# Interface changes in a nanobody designed against 4a-hydroxytetrahydrobiopterin dehydratase

Target, from Exiguobacterium: MARLNEYEVEERLERLQDWSVVDDEIVRTYTLASFPAALDFVQEVGSVAENLNHHPRIVIDYKNVTLAATTHDENGLTEKDFQLAEACDAI

Starting nanobody: QLQLVESGGGLVQAGGSMRLSCAASGTSSINAMGWHRQAPGKQRELVAKITKFLEDLDDSVKGRFTISRDNTKNTVYLQMNSLKVEDTAVYYCAAYRLEDFPSVYWGQGTQVTVSS

Predicted structure:
Amino acid sequence: MARLNEYEVEERLERLQDWSVVDDEIVRTYTLASFPAALDFVQEVGSVAENLNHHPRIVIDYKNVTLAATTHDENGLTEKDFQLAEACDAI
Amino acid sequence: QLQLVESGGGLVQAGGSMRLSCAASGTSSINAMGWHRQAPGKQRELVAKITKFLEDLDDSVKGRFTISRDNTKNTVYLQMNSLKVEDTAVYYCAAYRLEDFPSVYWGQGTQVTVSS
């Protein structure tokens, strides 16, 4: 996967809801109905990440789950980051 | 084979309301369902999506549209209130199965026309 340029990133970001670029990451915070629901959501994120062989940084703060994705090998964003984001938004 | 059967749509005056529904058949496992729309000369855009955990609505329809799902019937509904001429588009039902590639399945589309 090749590193995406600024135009390519913006194009893909337009197809997502509530994701933003922070430095070299795309980031979204999900607010779940309860702490147990947040944990259940994170387990599903884990399954998605394993299936795609691409893993986000996950922060659980009570009912809020923040996912941040980047491609370390490319020092930036690739299609894999956006594939992960799209899959997580369908959990 | 997953199939999506859309119903609803048609002609409505601005300020009016309309309800779309979409039933999925042919499978027991659907992760998320939603609605996209495509106006003439524009790209298909997400309107609303409902998952196990949350509902995503495009900013342009927040407060006017409501999405809901009956998981026992694999059916999604879009309640559209305070309709505007700008809402005129073909509305496509979408269903998502994360175990499939590609994961998204589309309905045939239903025309919604909002007249002034």

The site spans helices, loops and a strand of the target, mixing nonpolar and acidic side chains. The binder initially meets it through all three CDR loops. Numbering is sequential along each chain. All structures and binding outcomes are computed, and none has been tested experimentally.

Each mutant is built on and compared with the baseline, the best design so far. Changes always refer to binder residues.

## 1. A32F/F53Y

A32 in CDR1 rests on target A90, while F53 in CDR2 lies against target L32, D40, F41, E44 and I91. With A32F/F53Y, predicted binding comes out far weaker than for the baseline. No reliable complex emerges. A ring at position 32 may crowd the interface, but the two effects are not separated here.

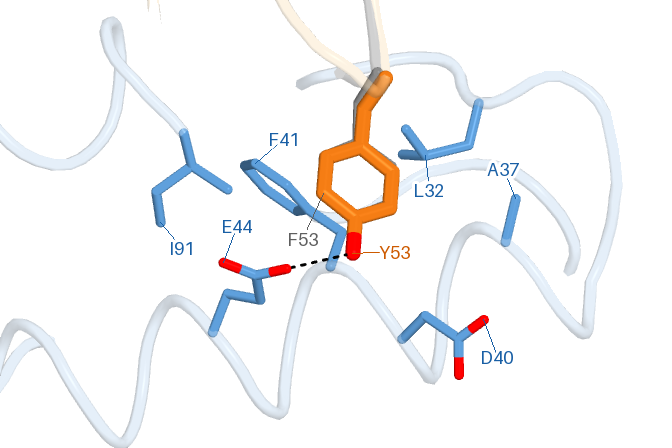
F53Y beside target L32, F41, E44 and I91, with the old side chain gray, the new one orange and target residues blue. Throughout, dashed lines are the polar contacts of just the one model drawn; some don't hold up in repeat predictions, and the text doesn't count them.

## 2. T51D/F53Y

F53Y is now paired with a change at T51 in CDR2, which touches target A90 and I91 and hydrogen-bonds to the I91 backbone. The predicted result is a much worse binder. Its placement is uncertain, though burying a carboxylate against these nonpolar residues could be costly.

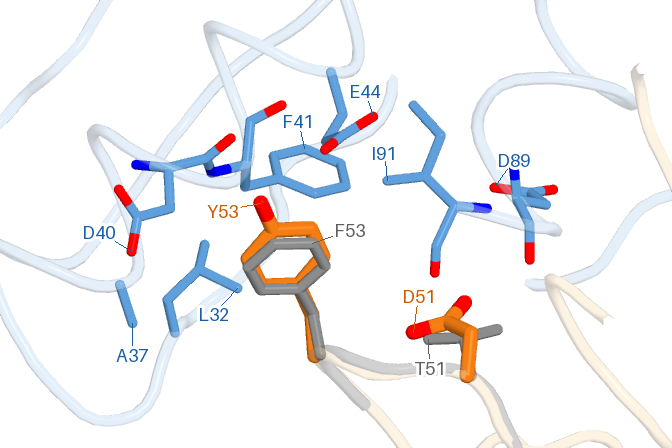
T51D/F53Y laid onto the baseline pose, near target F41, E44, D89 and I91.

## 3. K52V

K52 in CDR2 shares a backbone-to-backbone hydrogen bond with target I91. K52V is expected to make the binder looser than the baseline. Valine only grazes I91, suggesting that the branched side chain shifts the loop out of bonding position.

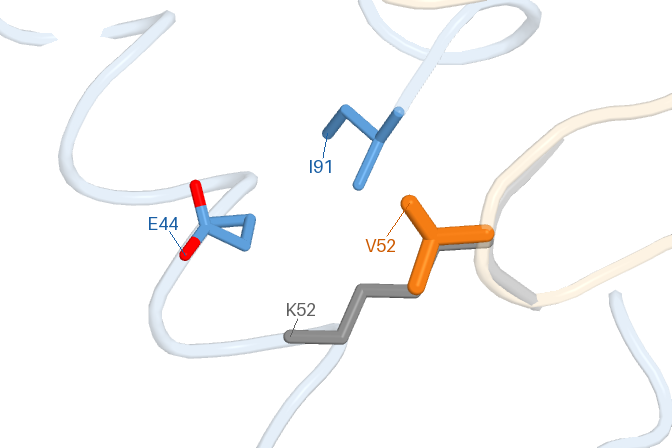
K52V beside target E44 and I91.

## 4. A32F/L54D

A32 contacts target A90, and L54 in CDR2 leans on target Y30. Introducing A32F/L54D sharply decreases predicted affinity. The binding geometry is unresolved. Added bulk at 32, a charge replacing nonpolar packing at 54, or both could be responsible.

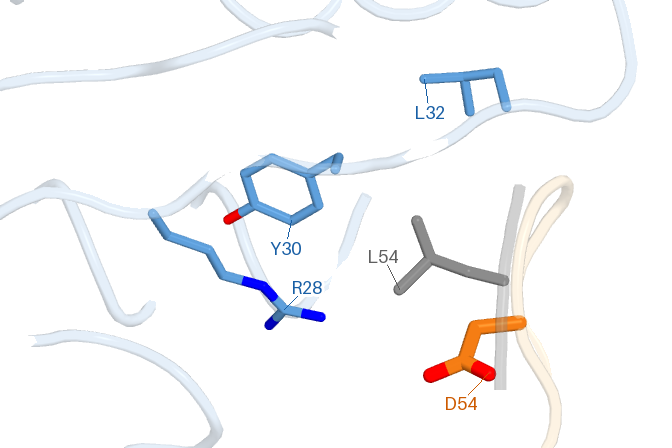
L54D beside target R28, Y30 and L32.

## 5. D58R/F101G

D58 in CDR2 brushes target Q17, and F101 in CDR3 has no persistent partner. The mutant behaves as an improved binder in the predictions and becomes the baseline. Neither new residue gains a contact, but neighboring binder P102 now meets target A87. Glycine may let CDR3 settle closer, and arginine may suit the acidic target, but neither change is isolated.

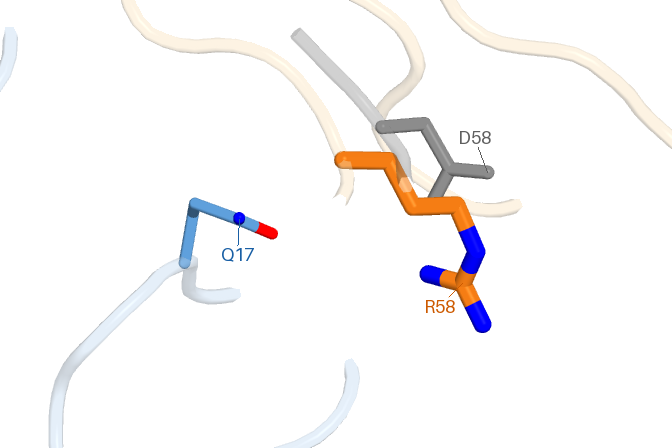
D58R beside target Q17.

## 6. F53Y

F53 occupies the patch formed by target L32, D40, F41, E44 and I91. With F53Y alone, computed binding comes out about equal to the baseline, and phenylalanine stays. Tyrosine preserves the packing and hydrogen-bonds to target E44, which also gains a salt bridge with binder K52. The cost of stripping water from these groups may cancel the gain. This points toward A32F and T51D as the problems in mutants 1 and 2, although the baseline differs.

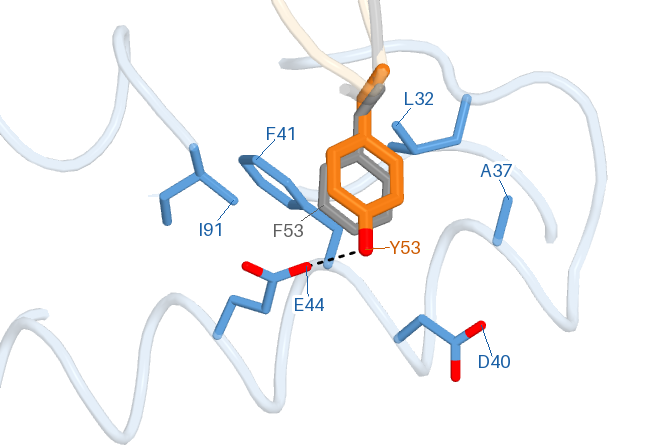
F53Y among target L32, D40, F41, E44 and I91.

## 7. S28T/P102L

S28 in CDR1 makes no lasting target contact, while P102 in CDR3 sits on target A87. The pair is predicted to give a better binder and is carried forward. T28 remains unengaged, whereas L102 reaches both target E86 and A87. Broader packing along this helix is the likelier explanation, though S28T may contribute.

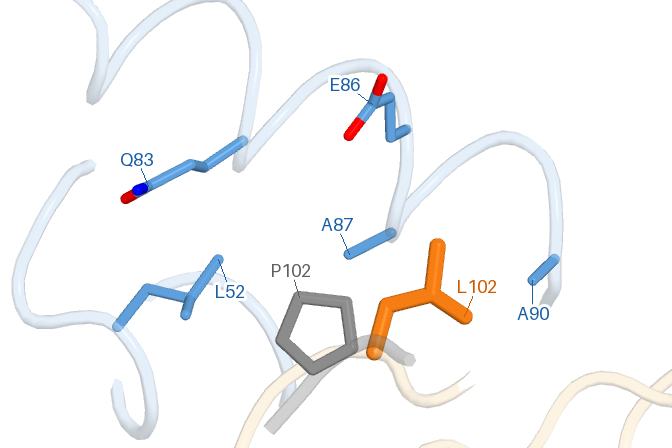
P102L near target Q83, E86, A87 and A90.

## 8. L54I

In this baseline, L54 touches target Y30 and L32. L54I is expected to make the binder neither tighter nor looser, and is not kept. Isoleucine retains only Y30, suggesting that the L32 contact is dispensable.

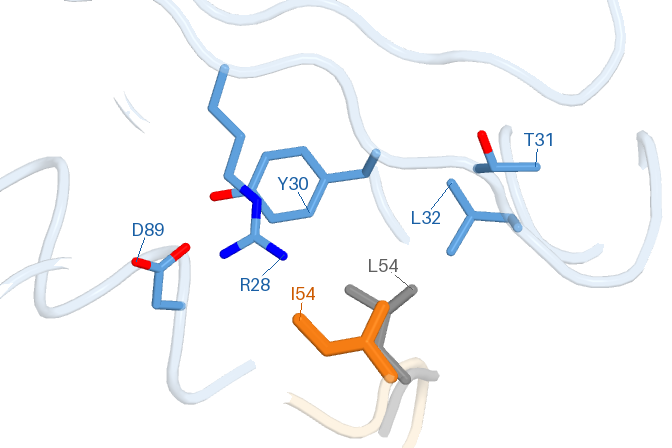
L54I near target R28, Y30 and L32.

## 9. F53R/Y96F

F53 covers the patch around target F41, and Y96 in CDR3 touches target A90. Introducing F53R/Y96F decreases predicted affinity. R53 forms a salt bridge with target E44 and still meets I91, but gives up L32, D40 and F41. F96 adds target E86 and A87, and several contacts shift elsewhere. Lost aromatic packing at 53 plausibly outweighs the gains, although Y96F is not tested alone.

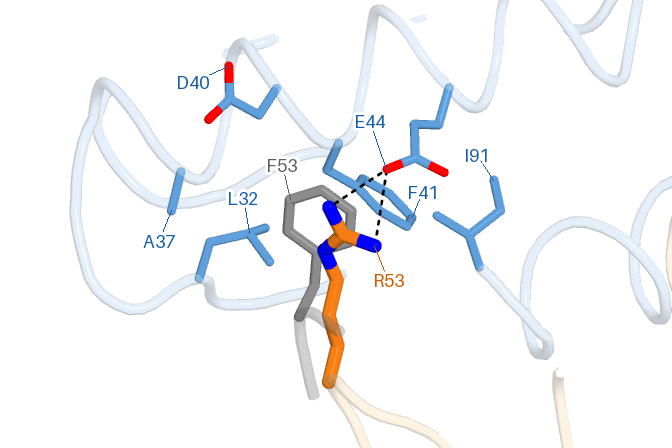
F53R among target L32, D40, F41, E44 and I91.

## 10. D100N

D100 in CDR3 makes only marginal contact with target N51. The modeled mutant behaves as a binder equivalent to the baseline, which is retained. N100 hydrogen-bonds to target N51, while binder T51 loses its packing against target I91. The new bond may be worth little more than the bonds to water it replaces.

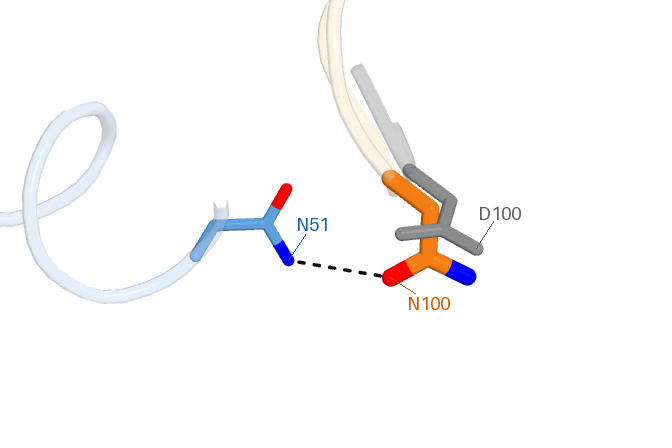
D100N beside target N51.

## 11. L54M/D56E

L54 contacts target Y30 and L32. D56, also in CDR2, forms a salt bridge with target R28 close to the like charges of D18 and D89. With L54M/D56E, predicted binding roughly matches the baseline, and neither change is kept. M54 holds Y30 but not L32, and E56 has the same charged neighbors. Both seem to preserve the chemistry that matters.

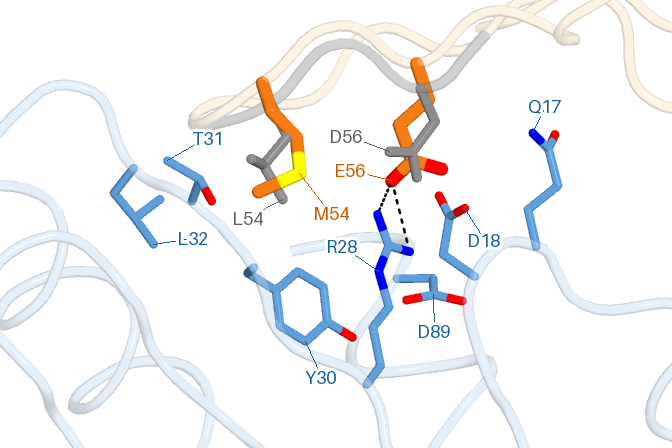
L54M/D56E near target D18, R28, Y30 and D89.

## 12. T51S

T51 lies against target A90 and I91 and hydrogen-bonds to the I91 backbone. The prediction for T51S is a better binder, which becomes the baseline. Serine keeps the hydrogen bond and the A90 contact but no longer packs against I91. In the binder framework, H36 now reaches target R15, and Q43 touches target E11 and bonds to its backbone. Binder L54 loses target L32. Removing a methyl group may let the whole domain seat more favorably.

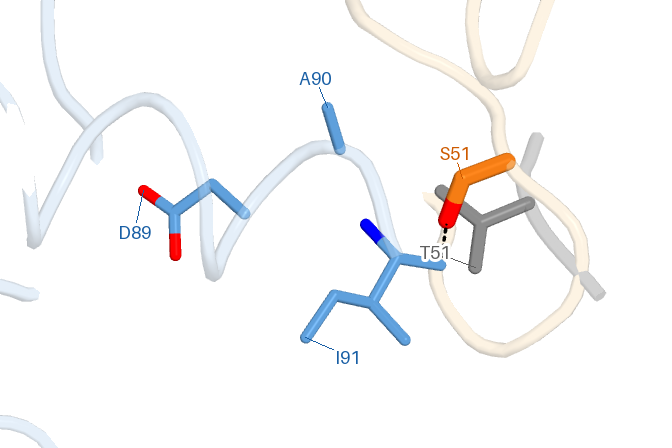
T51S beside target D89, A90 and I91.

## 13. D56Q/L57Y

D56 touches target Q17 and pairs with R28, while the backbone of L57 in CDR2 hydrogen-bonds to Q17. D56Q/L57Y is expected to make the binder much looser. Both new residues only skim the target, and the framework contacts with target E11 and R15 disappear. Losing the salt bridge and backbone bond probably outweighs any relief of charge repulsion, but each change's share is unknown.

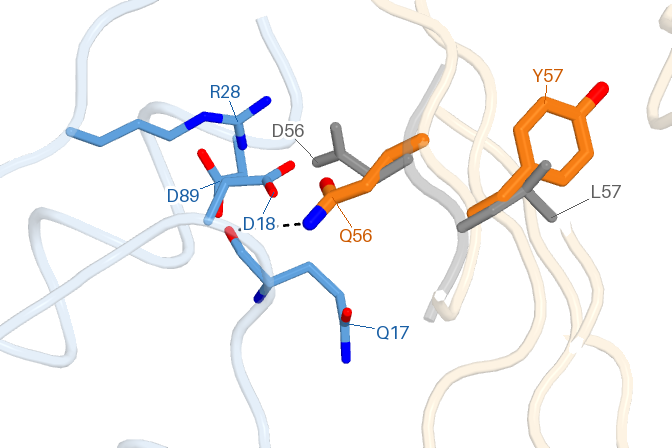
D56Q/L57Y near target Q17, D18, R28 and D89.

## 14. A32H/L102T

A32 meets target A90, and L102 covers target E86 and A87. Introducing A32H/L102T greatly decreases computed affinity. No dependable binding geometry results, as with both earlier mutants that enlarge residue 32. Crowding there is plausible, and the shorter threonine may also sacrifice packing.

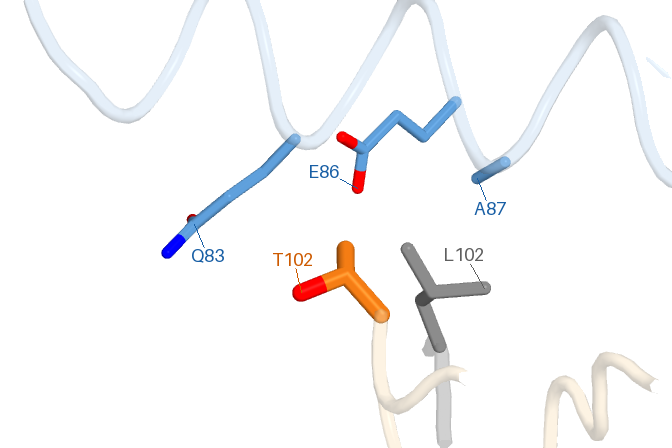
L102T beside target Q83, E86 and A87.

## 15. S51T/F53Y

S51 touches target A90, F53 contacts target L32, A37, D40, F41 and I91, and both hydrogen-bond to the I91 backbone. The mutant is predicted to behave as a compromised binder. T51 regains I91 packing, Y53 bonds to target E44, and the binder E99 backbone bonds to target N51. However, the framework contacts gained in mutant 12 are lost. Since F53Y alone is neutral in mutant 6, the return to threonine is the likelier cause.

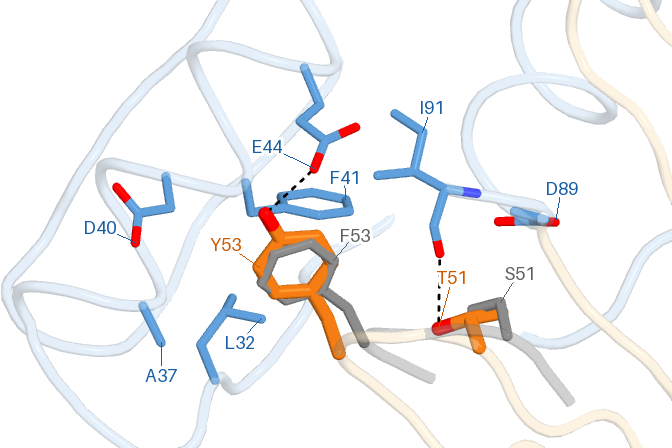
S51T/F53Y near target L32, F41, E44 and I91.

## 16. S51F/D56Q

S51 hydrogen-bonds to target I91, and D56 pairs with target R28. With S51F/D56Q, predicted binding comes out far weaker than for the baseline. The binder cannot be placed reliably. Phenylalanine lacks the hydroxyl and may not fit, while glutamine cannot form the salt bridge, so either could contribute.

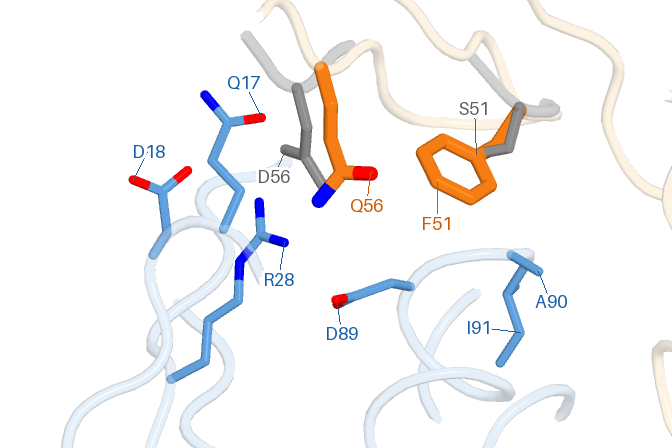
S51F/D56Q near target Q17, R28, A90 and I91.

## 17. S51L/L57Q

S51 sits by target A90 and I91, and the L57 backbone bonds to target Q17. This pair is predicted to give a much worse binder. Its contacts cannot be assigned. A tight space at position 51 would fit every substitution tried there, but an effect of L57Q cannot be excluded.

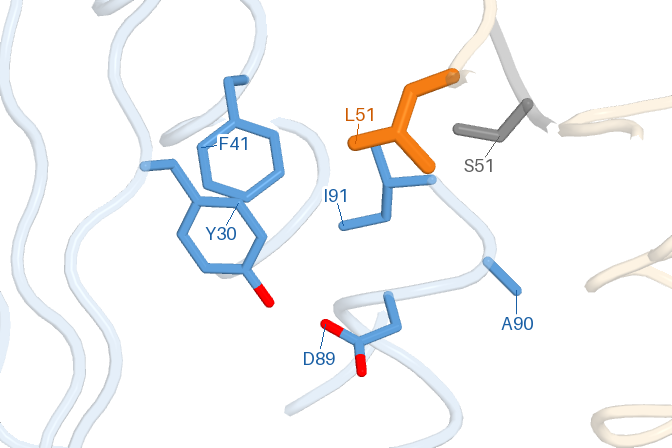
S51L near target Y30, F41, A90 and I91.

## The best design and what the target favors

Mutant 12 ranks highest, with predicted binding far stronger than that of the starting nanobody. It carries S28T/T51S/D58R/F101G/P102L.

Final sequence: QLQLVESGGGLVQAGGSMRLSCAASGTTSINAMGWHRQAPGKQRELVAKISKFLEDLRDSVKGRFTISRDNTKNTVYLQMNSLKVEDTAVYYCAAYRLEDGLSVYWGQGTQVTVSS

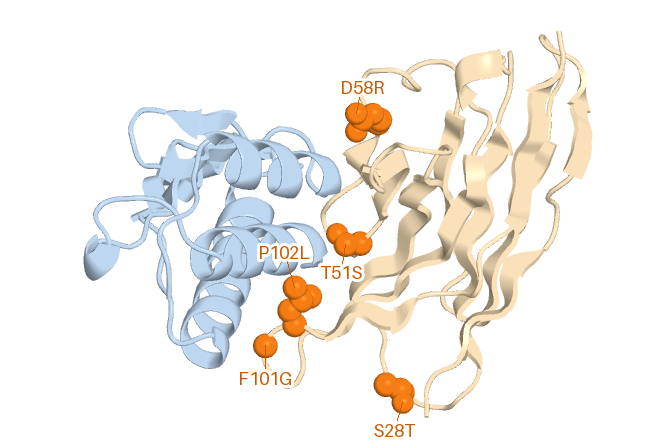
The final complex, with the target pale blue, the binder pale orange and side chains that differ from the start as orange spheres.

The interface is modeled with confidence and centers on target A90 and I91, where binder A32, S51, F53, Y96 and L98 converge. Framework residues extend it across target E11 to Q17, and binder R58 forms a salt bridge with target E14 in this structure.

The predictions favor small binder side chains beside target A90: alanine at 32 and serine at 51. They favor an aromatic ring at 53 and a nonpolar residue at 54, where leucine, isoleucine and methionine appear comparable. They also favor an acid at 56 facing target R28, and intact backbone hydrogen bonds to target I91 and Q17. Arginine at 58, glycine at 101 and leucine at 102 belong to favorable pairs, so their individual value is less certain.

The changes to avoid, judged mostly from paired mutants, are bulk at 32 or 51, charge at 51, 53 or 54, valine at 52, and loss of the acid at 56. An extra hydrogen bond to target E44 or N51 brings no predicted gain by itself, so close fit appears to matter more than added polar contacts.